# Refining a Minibinder Against a Carbonic Anhydrase

The target is a carbonic anhydrase from an unclassified Candidatus Hydrogenedentes bacterium.

Target sequence, possibly a single domain: MPTSTFACMINCMDGRVQEAVIRHLKARLGVDFVDAVTEPGPIAHLSKGASVWVDNIKACTDVSVEKHNAKALAIVGHFDCAGNPVSKEEQVKQLHQSVQVLKEWYPHLPIYALWVNEQLEVEEIVS

Starting binder: GLSASSEAMAEALEEVYDKADELDAAFKSGADPEKKAKEYVKTIRRTAREYYDEGLFNDYQLSFAYAMAEQAVRLIARKYGIKDWRKFLN

The two are predicted to dock like this:
Amino acid sequence: MPTSTFACMINCMDGRVQEAVIRHLKARLGVDFVDAVTEPGPIAHLSKGASVWVDNIKACTDVSVEKHNAKALAIVGHFDCAGNPVSKEEQVKQLHQSVQVLKEWYPHLPIYALWVNEQLEVEEIVS
Amino acid sequence: GLSASSEAMAEALEEVYDKADELDAAFKSGADPEKKAKEYVKTIRRTAREYYDEGLFNDYQLSFAYAMAEQAVRLIARKYGIKDWRKFLN
């Protein structure tokens, strides 16, 4: 029996951006499921350095990687984020910094940086 | 305007994050963590209330800032094995 395949998204808790990101990752990666690790404004935390929020994000992401063998990670920013009220340009910088943190934690996993715009469309941010 | 409201939220969240580092250090060292946690929550709530009273925060932003401060206390306390962290909120 084939085993179900997973990706993991580290996304804002904002309900507006969940379905768009899940749909994008399923289409982009061909995975059966997407694990959701949520925190208000996670790229603000990952880009800032060590903190209890970063610890919690890692602990949750480790479960996806270790228990579900997640094939790839996505890190997500979005328009109108209450937990990270900064410009898109600043969020793109935070996304790049967050990708570097995730590469340190999971050096063998593909990492996708995504930004959800005000039309709820997903943009892949090129590193 | 909307720009002033966004700046106020960014400032409140920066205070949540920066002062949480001080709180984490207090818990790590044992330097009166209950007192520090109560001061932390009071400080963040005061900042959020001030922005609310000035019209820069709506009800959601006020509640969100309060929730973020409480989350910080919860996460830090749990990191150091303290289960009854709610007492630190008042």

All structures and binding effects here are computed rather than measured, and may be mistaken.

## Round 1

Predicted affinity for the D24→S + D32→P variant stays about the same. In the binder's first helix, D24 only grazes target V52, as does serine. Loop position 32 makes no lasting target contact with either residue. The starting binder remains the working design.

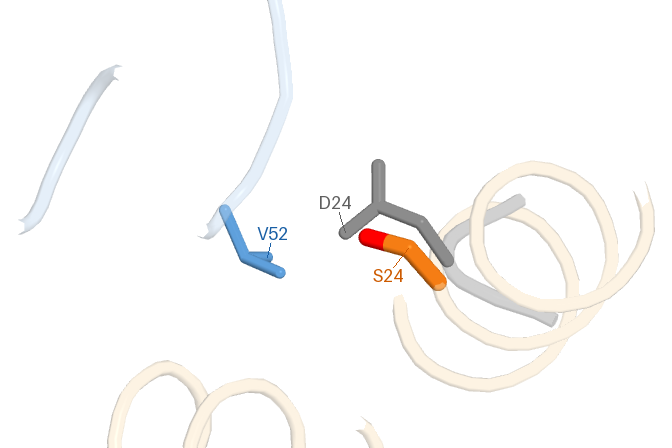
D24→S beside target V52, with the old side chain gray, the new one orange and target residues blue. Here and below, any dashes link polar atoms that lie close in one sampled model; the description keeps to bonds found in a majority of the models.

## Round 2

With L13→V + V16→M + K79→E, the binder's hold is predicted to loosen. In helix 1, L13 lies against target G83 and P85, and V16 against target W53; K79, in helix 3, brushes target V52. Shortening the leucine may leave a gap, but the variant cannot be placed reliably on the target. It is discarded.

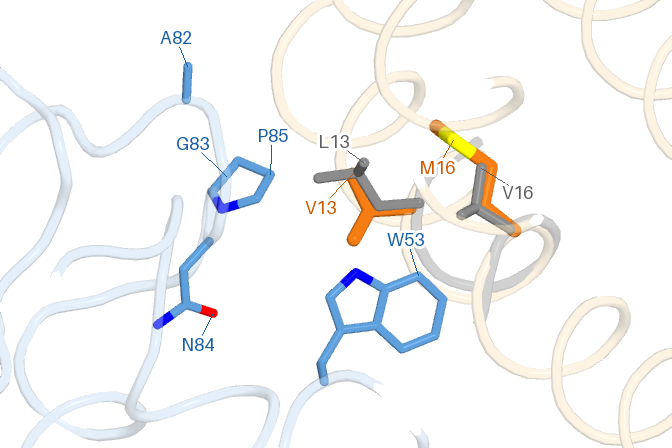
L13→V and V16→M, overlaid on the earlier pose, with target W53, G83 and P85.

## Round 3

The S6→M + L13→A + Y17→W variant is expected to bind more weakly than the working design, which stands. Alanine removes most of the side chain covering target G83 and P85, while tryptophan enlarges the ring resting on target H45, K48 and W53. Binder S6 only skims target P85. With no dependable pose, these effects cannot be separated.

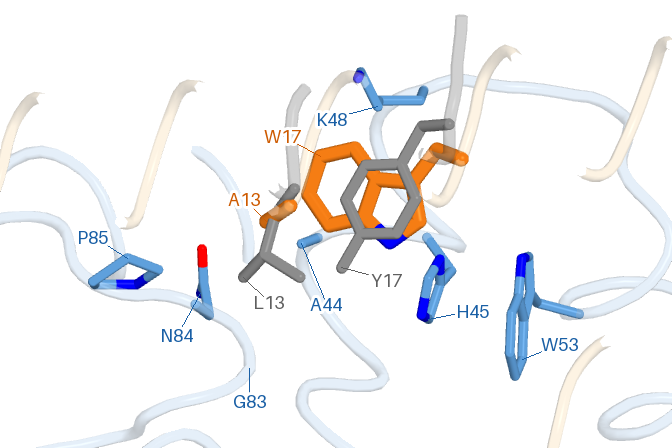
Y17→W and L13→A with target H45, K48, W53, G83 and P85.

## Round 4

Next to the working design, the Y17→F variant is predicted to bind about equally well. Phenylalanine keeps the packing against target H45, K48 and W53, suggesting that the ring matters more than the hydroxyl. Binder L2 also picks up a contact with target V86. The substitution is not retained.

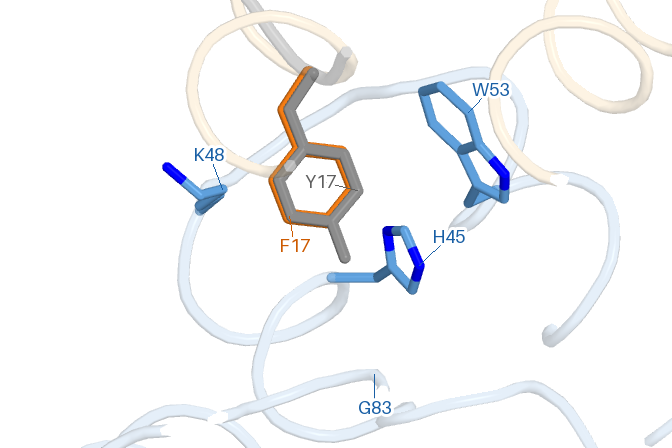
Y17→F among target H45, K48, W53 and G83.

## Round 5

Predicted binding after S6→N + A10→S is stronger. The longer asparagine settles against target P85, which S6 only skimmed, while position 10 stays at that proline's edge. Binder Y60 gains contact with target A82, binder M68 shifts from target P40 to W53, and binder L13 loses target P85. The gain may reflect this wider resettling, and both substitutions enter the working design.

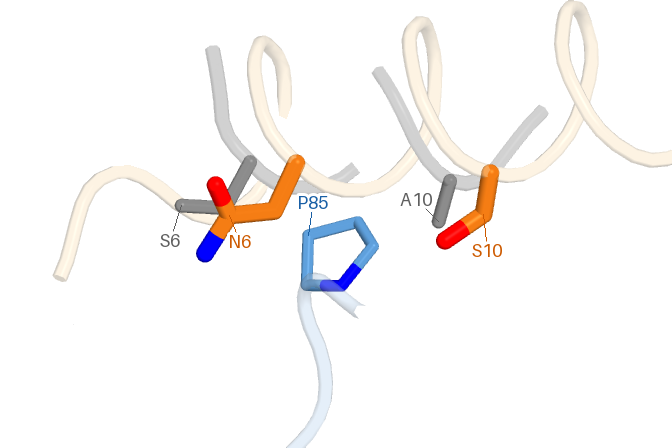
S6→N and A10→S beside target P85.

## Round 6

Predicted affinity for the V16→A + Y17→F + D24→E variant goes up. Alanine gives up valine's contact with target W53, F17 keeps the ring's partners, and E24 still only grazes target V52. Binder L13 regains target P85, perhaps because the helix seats differently. Y17→F alone made little difference earlier, but no single substitution can be credited here. All three are carried forward.

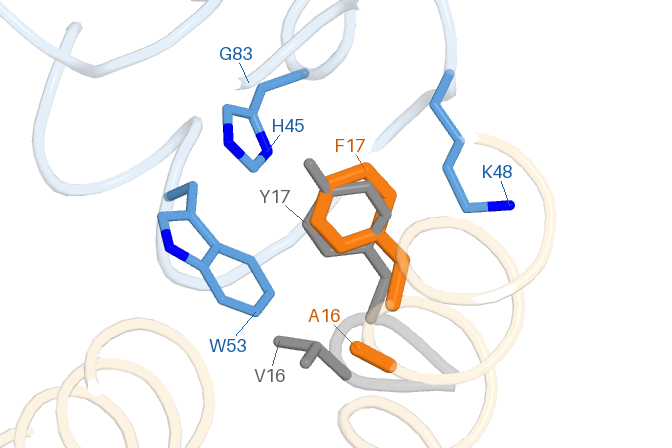
Y17→F and V16→A with target H45, K48, W53 and G83.

## Round 7

With L13→R, the binder's hold is predicted to loosen sharply, and no reliable pose emerges. Leucine offers a compact, nonpolar surface to target G83 and P85. Arginine is longer and charged, and is probably hard to accommodate against this glycine and proline. The working design keeps L13.

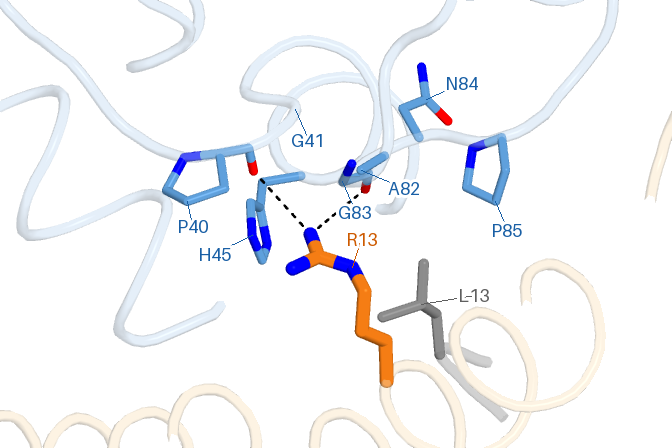
L13→R near target P40, H45, G83 and P85.

## Round 8

The S10→K + L13→A + K35→E variant is expected to bind far more weakly and is set aside. In the working design, S10 hydrogen-bonds to the backbone of target P85, while K35, in helix 2, has no lasting target contact. Losing both the serine hydroxyl and the leucine's packing could release this target loop, although the variant's pose is too uncertain to show it.

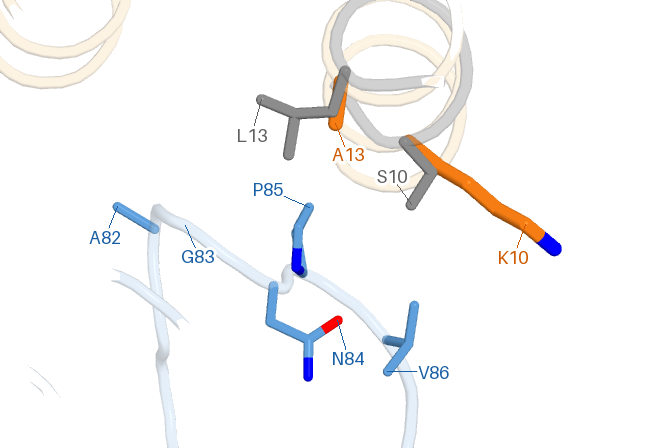
L13→A and S10→K along the target loop from A82 to V86.

## Round 9

Next to the working design, the N6→G + L13→Y + K79→M variant is predicted to bind much worse. Glycine removes the side chain resting on target P85, and tyrosine may crowd the leucine's site. Methionine cannot maintain the salt bridge that K79 now forms with target D55. No trustworthy pose results, and the variant is dropped.

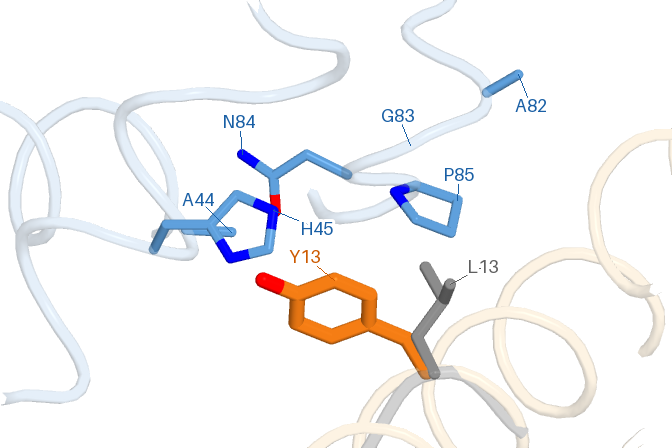
L13→Y, overlaid on the earlier pose, near target H45, G83 and P85.

## Round 10

Predicted binding after N6→S + E24→D is weaker. Both substitutions restore shorter starting residues. Serine again only skims target P85, while position 24 stays on the fringe of target V52. Reduced packing on the proline is a plausible cause, though the pair is not separated. N6 and E24 stay.

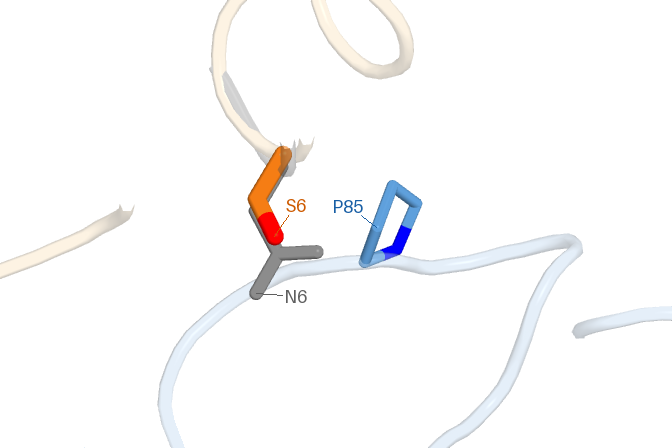
N6→S beside target P85.

## Round 11

Predicted affinity for the M9→Q + E24→V variant goes down steeply. Binder M9 lies against target P85, and glutamine substitutes a polar amide for that nonpolar surface. Valine removes a charge near target V52 and is less suited to a helix. Either could contribute, but no credible pose is available. Neither is kept.

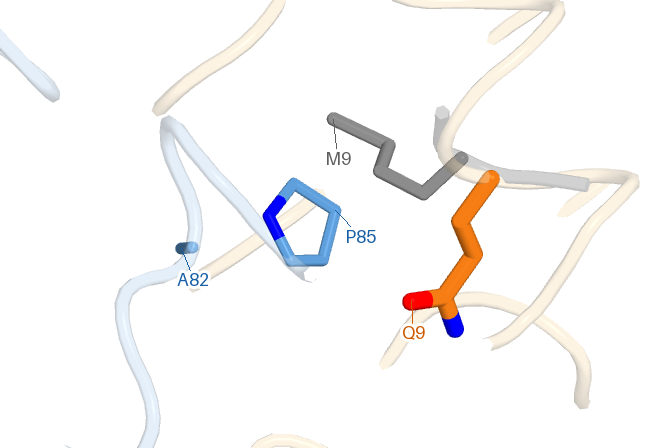
M9→Q near target A82 and P85.

## Round 12

With F17→Y + E24→F, the binder's hold is predicted to loosen greatly. Y17 retains target H45, K48 and W53, and F24 actually packs more fully against target V52, although binder M68 loses target W53. Since the two rings at position 17 performed alike earlier, suspicion falls on F24, but the contacts do not explain so large a loss. The working design is unchanged.

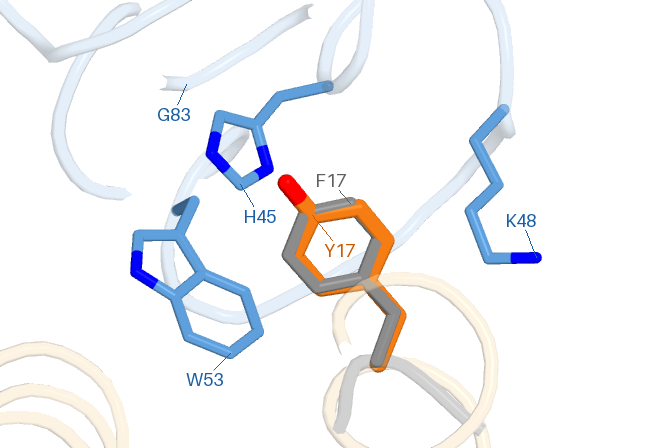
F17→Y among target H45, K48, W53 and G83.

## Round 13

The A20→V + L75→A variant is expected to bind far more weakly and has no dependable pose. Binder A20 sits against target W53, where a branched valine may not fit. From helix 3, L75 covers target V52 and W53, a nonpolar patch that alanine probably cannot reach. Both substitutions are discarded.

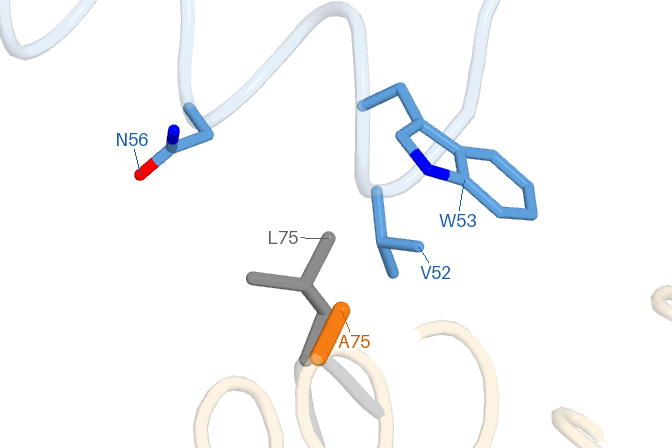
L75→A, overlaid on the earlier pose, with target V52, W53 and N56.

## Round 14

Next to the working design, the Q71→R variant is predicted to bind better. In helix 3, Q71 hydrogen-bonds to target E39 and W53 and also rests on the tryptophan. Arginine trades these contacts for a salt bridge with E39, and binder M68 loses target W53 too. Pairing with the acidic side chain apparently outweighs those losses. R71 joins the working design.

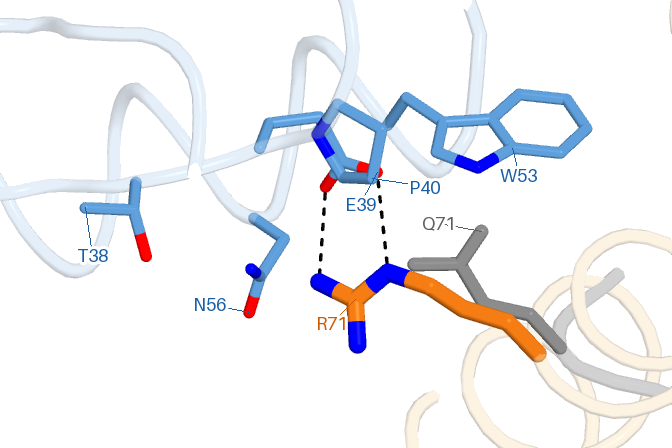
Q71→R with target E39, P40, W53 and N56.

## Round 15

Predicted binding after D18→K + M68→I + L75→M is much weaker. Reversing the charge at binder position 18 breaks its salt bridge with target K48. Isoleucine loses the contact that M68 currently makes with target P40, whereas M75 keeps leucine's partners, target V52, W53 and N56. The two lost interactions are the likelier causes. The variant is dropped.

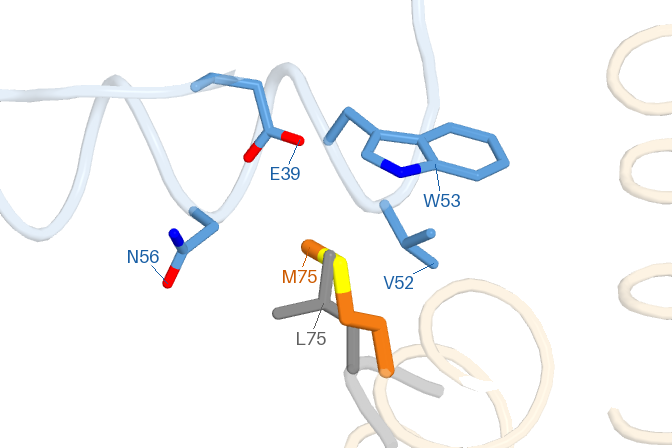
L75→M with target E39, V52, W53 and N56.

## Round 16

Predicted affinity for the A12→F + T47→Q variant goes up. Neither position 12, in helix 1, nor position 47, in helix 2, makes lasting contact with the target before or after. The contacts therefore offer no explanation, though an effect on the binder's own fold is possible. Both substitutions are carried forward.

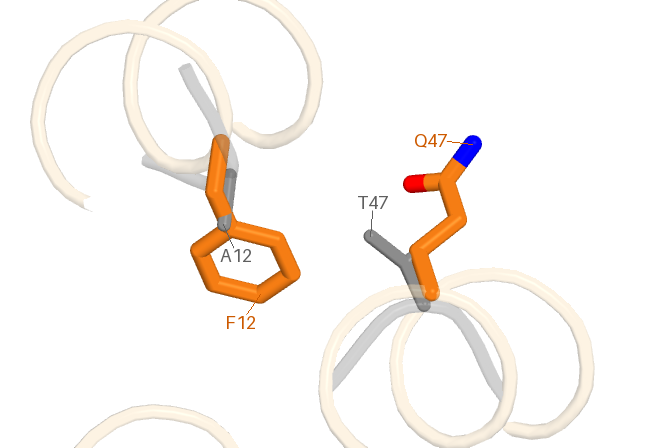
A12→F and T47→Q, with no target residue close enough to be drawn.

## Round 17

With L13→V + L75→N, the binder's hold is predicted to loosen sharply. The shorter V13 only skims target A82, G83 and P85. N75 hydrogen-bonds to target E39 and keeps V52 and N56, but loses W53.

Elsewhere, binder M9, Y60 and F64 gain contacts with target A82, D14 and M13, respectively, while binder L2, N6 and F17 lose target V86, P85 and K48. The new contacts appear not to compensate for the lost leucine packing, and the variant is discarded.

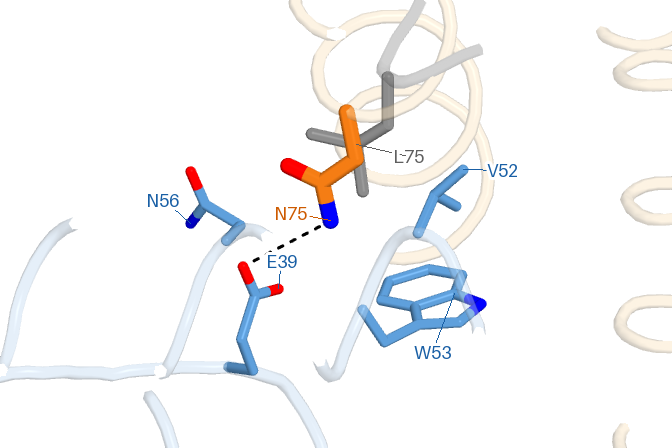
L75→N with target E39, V52, W53 and N56.

## The final design

The best design is that of round 16, carrying S6→N + A10→S + A12→F + V16→A + Y17→F + D24→E + T47→Q + Q71→R. It is predicted to bind far better than the starting binder, and its interface is modelled with confidence.

Final binder: GLSASNEAMSEFLEEAFDKADELEAAFKSGADPEKKAKEYVKTIRRQAREYYDEGLFNDYQLSFAYAMAERAVRLIARKYGIKDWRKFLN

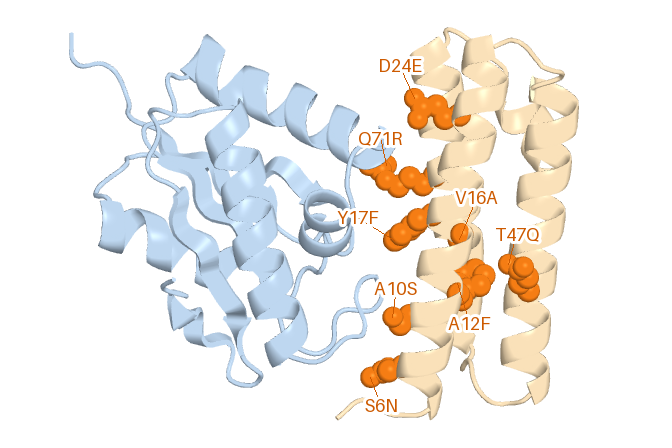
The final complex, with the target pale blue, the binder pale orange and side chains that differ from the start as orange spheres.

## What this target wants from a binder

The predictions favor nonpolar coverage of two target patches. At the loop from A82 to V86, binder L13 covers G83 and P85, supported by L2, N6, M9, Y60 and F64. Every variant replacing L13 fares worse, whether the new residue is smaller, bulkier or charged, though only arginine is tested alone. Around target V52 and W53, the favored arrangement is phenylalanine or tyrosine at binder position 17, small alanines at 20 and 72, and larger aliphatic residues at 75 and 76.

Complementary charges complete the modelled interface. Binder R71 pairs with target E39, the only gain traced to a single substitution. Binder E14 and D18 pair with target K48, and binder K79 with target D55. Binder E24 rests on target V52 and is retained despite lying near the like-charged D55.

On the evidence of combined substitutions, the predictions discourage shrinking binder positions 6 and 75, making 9 polar, reversing the charge at 18, or placing valine or phenylalanine at 24. They favor preserving the close nonpolar fit and matching the charges around it.